Interviewer: The target is the HTH lysR-type domain-containing protein from Pararhodobacter oceanensis: MNDAQRDYDIARLRTFVAIVKTGDLQAAAEQLKTSHAQVSVRLRSLEDHWGVELFKRTPSGMILTAAGAALLPKARAILAESNPNPIRKRHDPGG

The starting nanobody, numbered sequentially like the target, is: DVQLVESGGGLVQPGGSLRLSCAASESISISKGMAWYRQGPGEQRELVAVINKGGNTIYADSVKGRFTISRDNAKNMVYLLMSNLRPEDTAVYYCNRNSKGPWGQGTQVTVSS

Predicted starting complex, target first:
Amino acid sequence: MNDAQRDYDIARLRTFVAIVKTGDLQAAAEQLKTSHAQVSVRLRSLEDHWGVELFKRTPSGMILTAAGAALLPKARAILAESNPNPIRKRHDPGG
Amino acid sequence: DVQLVESGGGLVQPGGSLRLSCAASESISISKGMAWYRQGPGEQRELVAVINKGGNTIYADSVKGRFTISRDNAKNMVYLLMSNLRPEDTAVYYCNRNSKGPWGQGTQVTVSS
């Protein structure tokens, strides 16, 4: 119910993008510093919310479906707005 | 037994508009997520638009900005408003929840000058 309030749960979208980047649920879990089980739960929740599969499972890993490919730019835009540039002030004098 | 019925297709000139309708039987819940697909002559069926449980949408790049998917849960209806139609939009259009069927007969859209 609460997740339905926000079509773009940030954690689920971060998980989606991590799977895209890594091609593998375990690698995505490592990147996100969470468990494989949590990644799997978040992906299933996102797919249930959209009513379509976002990935196909292949022997070489996870690949996007057409729906996943259509979601990706939207997910990235939402994450950019919700999480200011993660490339932190390496050159920021304040630091 | 067909549980999804598409309608509203027809012949239209380039630049024109059509609204497609998808009537779902009461045995099919459209509140979880619904999608429109299309299949052109000799082509594979391709995704056009998705509306999710929360009412947010995604679109194939080829139709983004021109097509709008919507849903009326009270009437158990899903719609596709198509604007600024192009010849390459010519196809049979289908609605479906999961790309896995069952598929209806579809509705033909023909865009030709």

Designer: Every structure and binding change here is a computational prediction, not an observation.

Interviewer: What happens with Ile58Leu?

Designer: Ile58, in the binder's CDR2, rests against the target's Trp50, Ala67, Ala70, Leu71 and Lys74. The change is predicted to be harmless, with no real gain, so the parent sequence stays. Leucine keeps all those contacts except Ala67, suggesting that this largely hydrophobic patch accepts either shape.

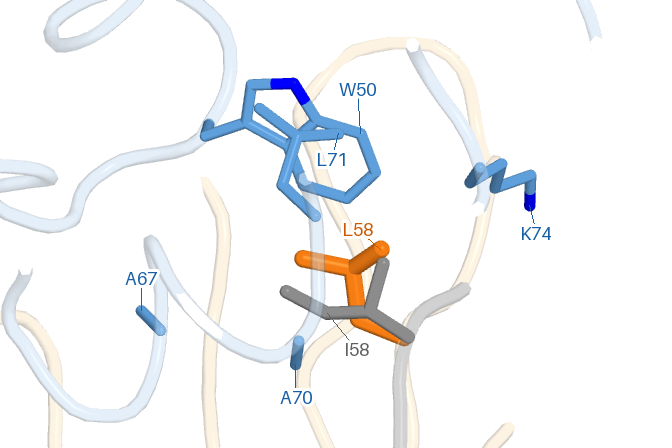
Ile58Leu beside target Trp50, Ala67, Ala70, Leu71 and Lys74, with the old side chain gray, the new one orange and target residues blue. In every panel, a dashed line is a polar contact in that particular model; a bond that most other predictions lack is treated as absent in the text.

Interviewer: And Val50His?

Designer: The binder's Val50, also in CDR2, sits against target Trp50 and Val52. Predicted affinity decreases sharply, and no reliable binding pose emerges. A larger, polar ring probably fits poorly between those nonpolar side chains.

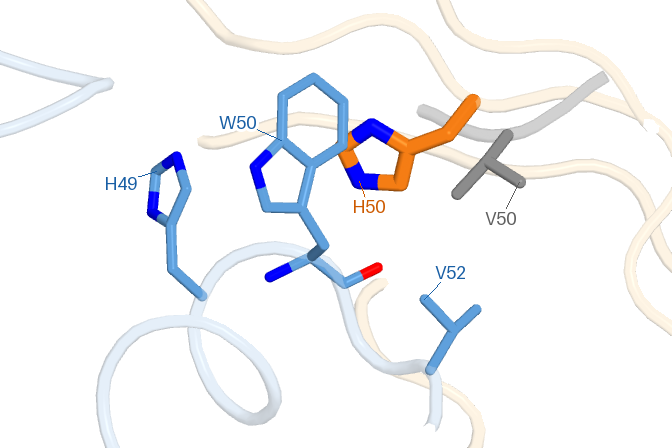
Val50His near target His49, Trp50 and Val52.

Interviewer: What about Lys32Leu, Gly33Asp and Arg97Ser together?

Designer: In CDR1, Lys32 grazes target Asp48, and Gly33 grazes Trp50 and Gly51. Arg97, in CDR3, just reaches Gly51. The design badly underperforms in silico and has no dependable pose. Removing two positive charges and adding a negative one near the acidic Asp48 could be responsible, but no single change can be blamed.

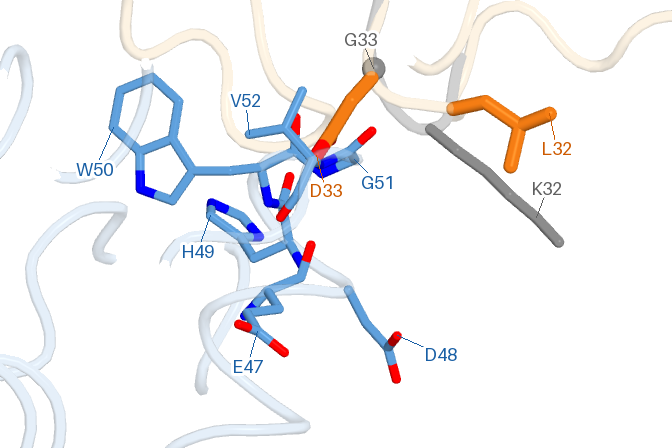
Gly33Asp and Lys32Leu, laid onto the parent's pose, near target Asp48, Trp50 and Gly51.

Interviewer: How does Asn52Glu fare?

Designer: Asn52, in CDR2, lies against target His49 and Trp50. The predicted effect is strongly negative, and the model cannot place the binder with confidence. Glutamate's extra length or its charge may be the trouble.

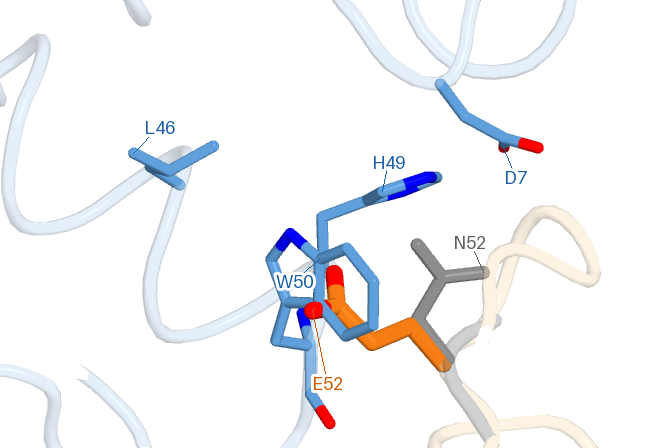
Asn52Glu, laid onto the parent's pose, near target Asp7, His49 and Trp50.

Interviewer: And the uncharged version, Asn52Gln?

Designer: It replaces the same asparagine beside target His49 and Trp50, and it too is far inferior by the score, with no trustworthy pose. Glutamine keeps the amide but adds a carbon, so limited room seems a better explanation than charge alone.

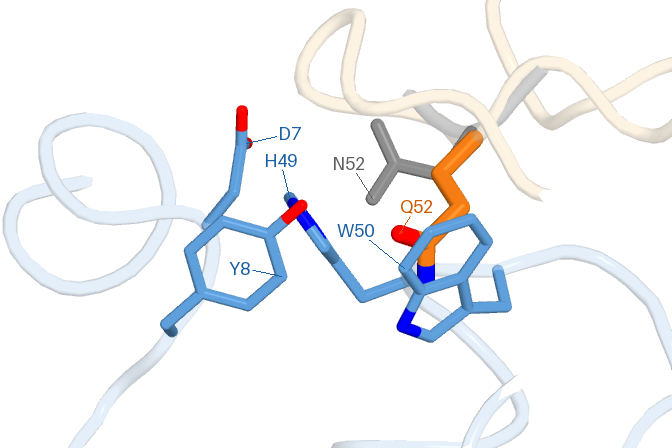
Asn52Gln, laid onto the parent's pose, near target Asp7, His49 and Trp50.

Interviewer: What does Asn98Leu do?

Designer: Asn98, in CDR3, only brushes target Gly51. Predicted affinity increases, and this becomes the parent sequence. Leucine nestles against target Glu47, Gly51 and Val52, and its backbone hydrogen-bonds to that of Gly51. The binder's Arg97 gains a salt bridge to target Asp48 and a hydrogen bond to its backbone, though Ile58 loses touch with Ala67. Leucine probably seats CDR3 against the target loop, positioning the arginine as well.

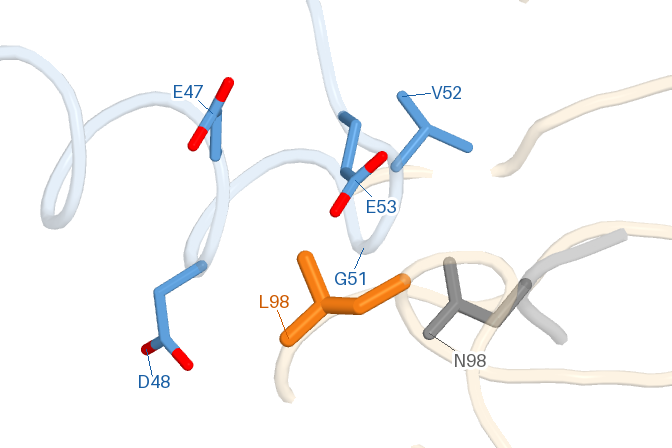
Asn98Leu with target Glu47, Asp48, Gly51 and Val52.

Interviewer: What if that position changes again, with Leu98Lys?

Designer: Leu98 holds those contacts with target Glu47, Gly51 and Val52. The change is predicted to be very harmful, leaving no convincing pose. Despite the acidic residues nearby, a flexible, charged chain apparently cannot replace leucine's compact nonpolar fit.

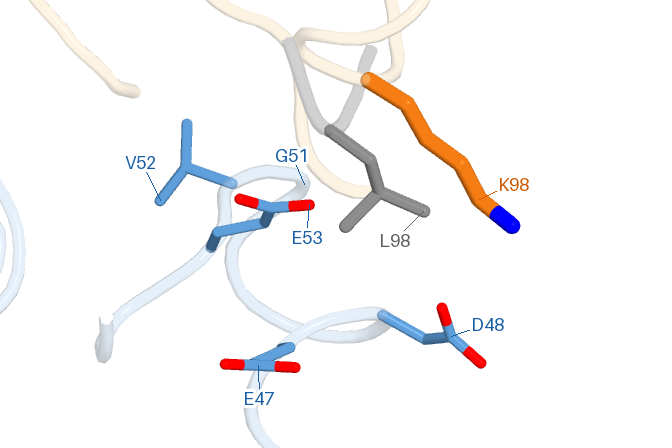
Leu98Lys near target Glu47, Asp48, Gly51 and Val52.

Interviewer: How about Asn56Gly?

Designer: Asn56, in CDR2, has only marginal contact with target Trp50. Predicted affinity is essentially unchanged, and the parent sequence stays. Glycine keeps the faint contact, so the side chain seems to contribute little in this setting.

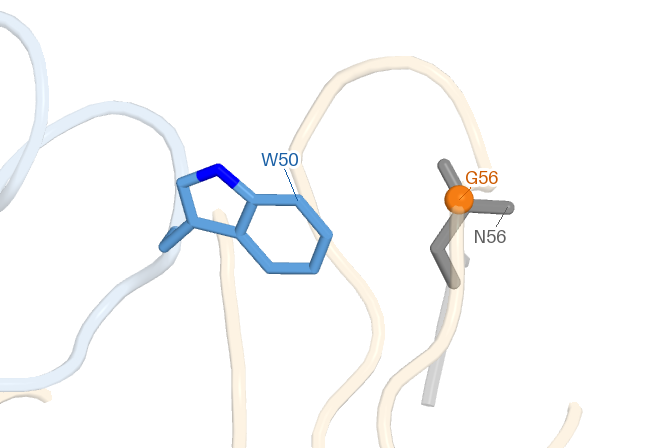
Asn56Gly beside target Trp50.

Interviewer: And Lys100Arg?

Designer: Lys100, in CDR3, forms a salt bridge with target Glu53 in the starting design but has no steady contact in the current parent. The predicted effect is neutral, so the change is not kept. Arginine does form the bridge, but a possibly water-exposed charge pair may be worth little.

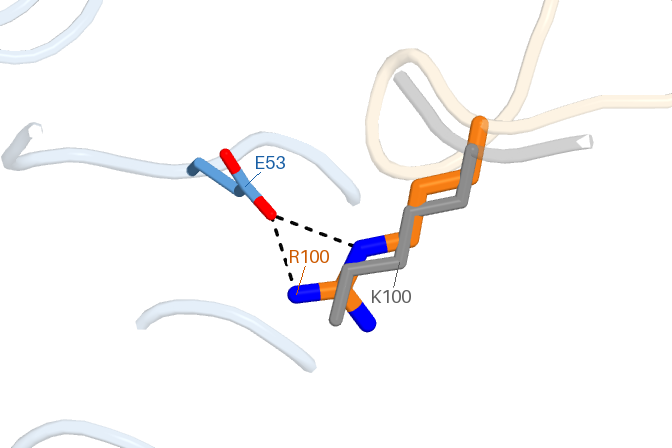
Lys100Arg with target Glu53.

Interviewer: What comes of Lys53Ser?

Designer: Lys53, in CDR2, leans on target His49, and their backbones share a hydrogen bond. The design outperforms the parent sequence in silico and replaces it. Serine preserves both interactions and adds another hydrogen bond to His49. A short hydroxyl side chain likely suits this close approach better than a long, charged one.

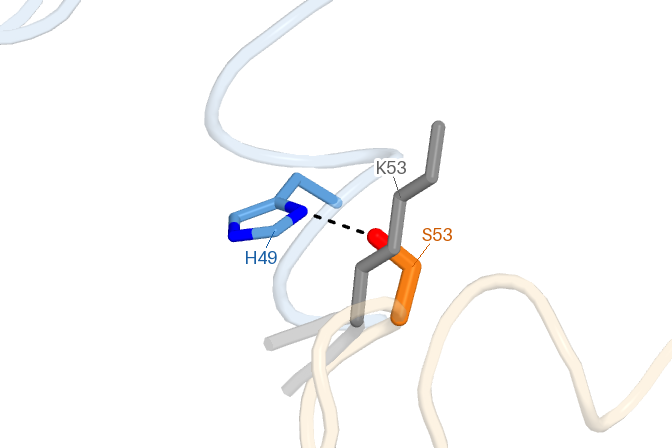
Lys53Ser with target His49.

Interviewer: And Asn52Ser?

Designer: By now Asn52 hydrogen-bonds to target His49 while contacting it and Trp50. The predicted effect is positive, and the change is carried forward. Ser52 keeps Trp50 and hydrogen-bonds to target Asp7 instead. The backbone of the binder's Gly54 also bonds to Asp7, while Ser53 reaches target Asp3 and shifts a hydrogen bond to the backbone of His49. The smaller residue may let CDR2 settle closer to the target's N-terminal helix, consistent with the longer replacements faring poorly.

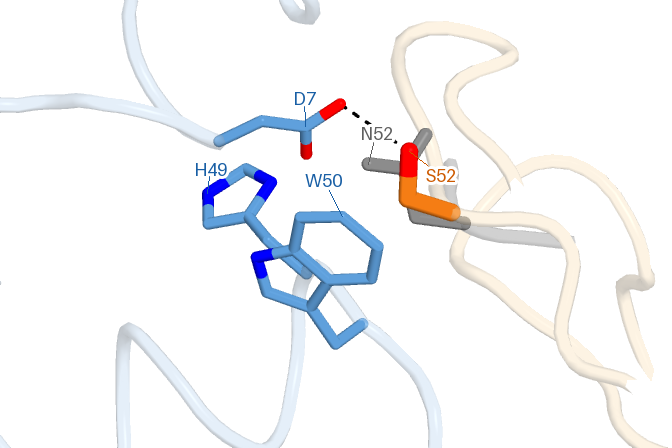
Asn52Ser with target Asp7, His49 and Trp50.

Interviewer: What about combining Ser53His, Gly54Lys and Lys100Asn?

Designer: Ser53 contacts target Asp3 and hydrogen-bonds with the His49 backbone, Gly54 bonds through its backbone to Asp7, and Lys100 skims Glu53. Predicted affinity decreases steeply, and the pose becomes uncertain. Two bulky residues may crowd the CDR2 turn, though the three changes cannot be separated.

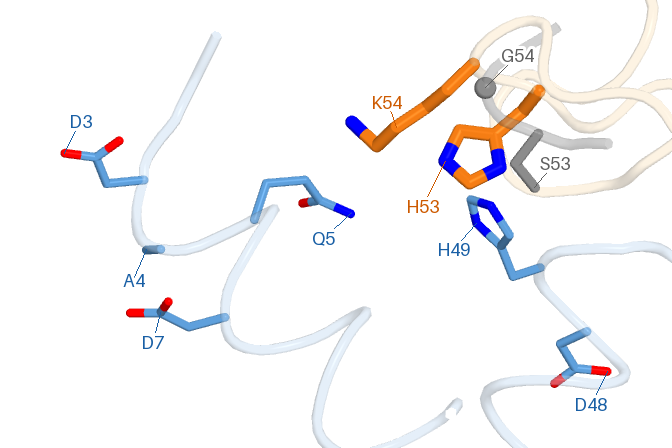
Ser53His and Gly54Lys near target Asp3, Asp7 and His49.

Interviewer: And Lys32Ser with Asn56Leu and Thr57Ala?

Designer: Lys32 grazes target Asp48. Asn56 now hydrogen-bonds to target Asp7 and touches Tyr8 and Trp50, while Thr57, also in CDR2, makes a backbone hydrogen bond to Lys74. The design is about level by the score, so the parent sequence stays. Leu56 meets target Asp7, Trp50 and Lys74, whereas Ser32 and Ala57 make only light contact. The binder's Gly33 gains backbone bonds to target Asp48 and His49, but positions 53, 54, 56 and 57 lose hydrogen bonds. Gains and losses plausibly cancel.

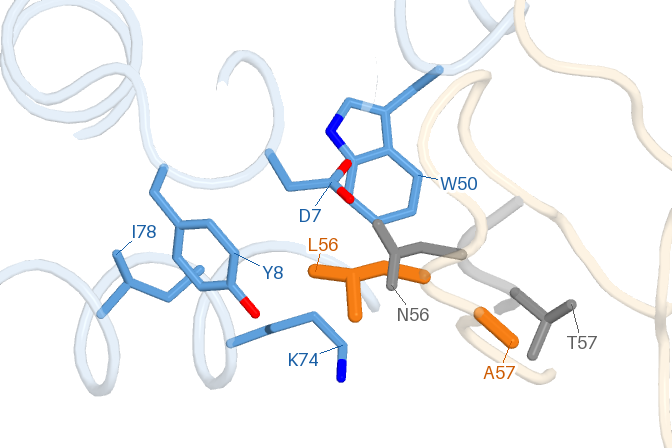
Asn56Leu and Thr57Ala near target Asp7, Tyr8, Trp50 and Lys74.

Interviewer: How do Ile51Thr, Leu98Arg and Lys100Arg do together?

Designer: Ile51, in CDR2, brushes target Trp50, Leu98 lies against Glu47, Gly51 and Val52, and Lys100 skims Glu53. The combination is predicted to be very harmful. Yet Arg98 keeps leucine's contacts and adds salt bridges to target Glu47 and Asp48, Arg100 pairs with Glu53, and Thr51 still brushes Trp50. The binder's Arg97 does lose its hydrogen bond to the Asp48 backbone, but the contacts hardly explain so large a drop. Lys100Arg is neutral in an earlier parent, which casts suspicion on the other two changes without isolating either.

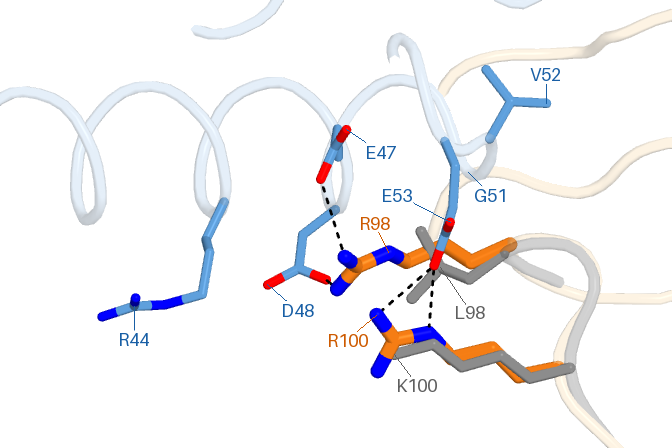
Leu98Arg and Lys100Arg with target Glu47, Asp48 and Glu53.

Interviewer: What about Leu98Ile?

Designer: Leu98 again starts against target Glu47, Gly51 and Val52. The design underperforms in silico by a wide margin. Isoleucine keeps the backbone bond and contact with Gly51 but trades Glu47 and Val52 for Glu53, and the binder's Arg97 loses both its salt bridge and its hydrogen bond to target Asp48. Branching next to the backbone probably shifts CDR3, so hydrophobicity alone seems insufficient here.

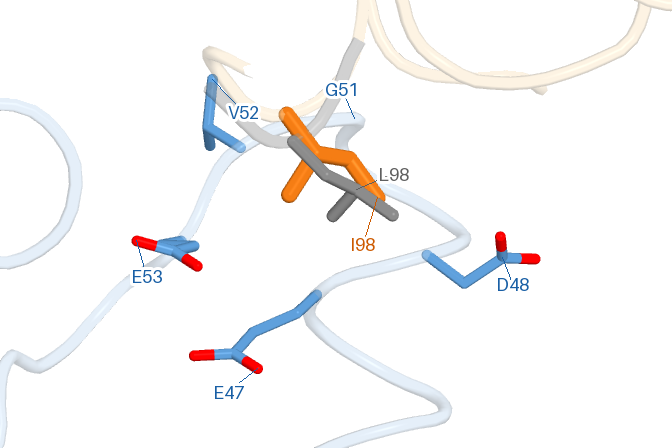
Leu98Ile with target Glu47, Asp48, Gly51, Val52 and Glu53.

Interviewer: And Ala35Lys?

Designer: Ala35, in CDR1, just reaches target Val52. The predicted effect is severely negative, with no credible pose. There is probably little room for a long, charged side chain facing that nonpolar residue.

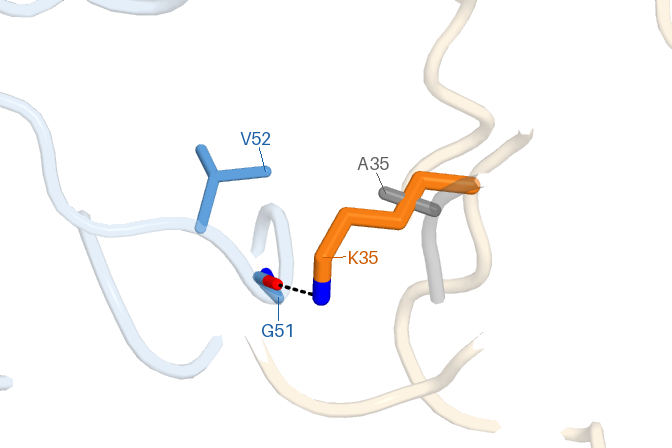
Ala35Lys near target Gly51 and Val52.

Interviewer: What happens with Ile28Ser, Asn56Gly and Ile58Leu?

Designer: Ile28, in CDR1, has no lasting target contact. Asn56 hydrogen-bonds to target Asp7 and touches Tyr8 and Trp50, and Ile58 now contacts just Trp50 and Leu71. This design is superior by the score and becomes the parent sequence. Leu58 extends its reach to target Ala70 and Lys74. Gly56 makes a backbone hydrogen bond to Asp7 as Gly54 loses its own, Ser52 gains contact with target His49, and Ser28 stays out of the interface. The changes at 56 and 58 are each neutral in earlier parents, so the benefit may depend on the reshaped CDR2, on their combination or on an indirect effect of Ser28.

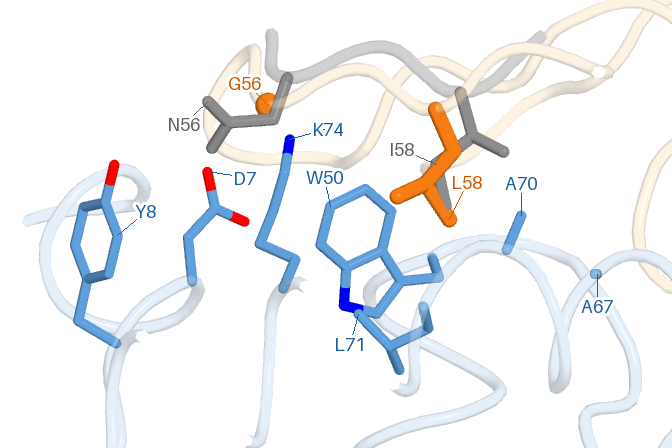
Ile58Leu and Asn56Gly with target Asp7, Trp50, Ala70, Leu71 and Lys74.

Interviewer: And Ser52Thr?

Designer: Ser52 hydrogen-bonds to target Asp7 and sits against His49 and Trp50. Predicted affinity decreases greatly. The binder adopts a different pose, where Thr52 only glances off target Ala77, Ile78 and Glu81. Even one added methyl group seems too much at the original site.

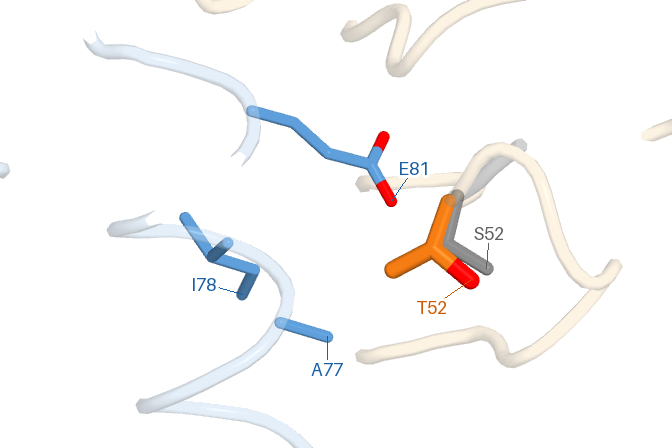
Ser52Thr, with the old binder laid onto the new pose, near target Ala77, Ile78 and Glu81.

Interviewer: Which design comes out best overall?

Designer: The one carrying Ile28Ser, Asn52Ser, Lys53Ser, Asn56Gly, Ile58Leu and Asn98Leu. It far outperforms the start in silico, and its interface is confidently predicted. Its sequence is: DVQLVESGGGLVQPGGSLRLSCAASESSSISKGMAWYRQGPGEQRELVAVISSGGGTLYADSVKGRFTISRDNAKNMVYLLMSNLRPEDTAVYYCNRLSKGPWGQGTQVTVSS

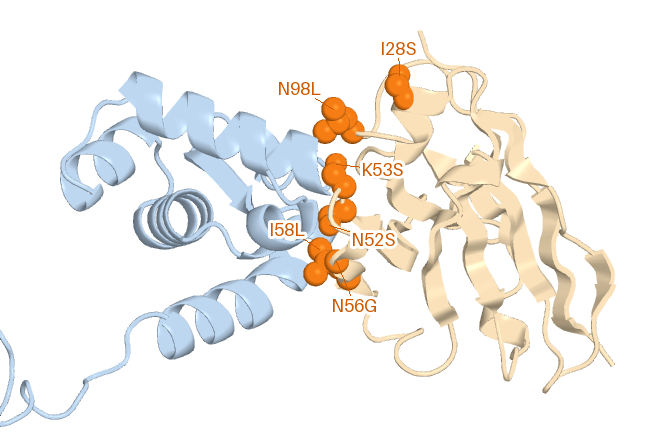
The final complex, with the target pale blue, the binder pale orange and side chains that differ from the start as orange spheres.

Interviewer: So what does this target want from a binder?

Designer: The predictions favor nonpolar contact around the target's Trp50 and Val52 and the nearby helix. The binder's Val50 covers those two residues, framework Leu47 meets target Ala66 and Ala67, and Leu58 spans Trp50, Ala70, Leu71 and Lys74, with the Thr57 backbone also bonding to Lys74.

In the CDR2 turn they favor small residues: serine at 52 to hydrogen-bond with target Asp7, serine at 53 to bond with the His49 backbone, and room for glycine at 56, whose backbone also reaches Asp7. In CDR3 they favor leucine specifically at 98, against target Glu47, Gly51 and Val52, with Arg97 beside it pairing with Asp48.

They disfavor longer or branched side chains at binder position 52, histidine at 50, lysine at 35, and lysine or isoleucine at 98. Added salt bridges bring no predicted gain in the designs with arginine at 98 or 100, so a close fit appears to matter more than extra positive charge.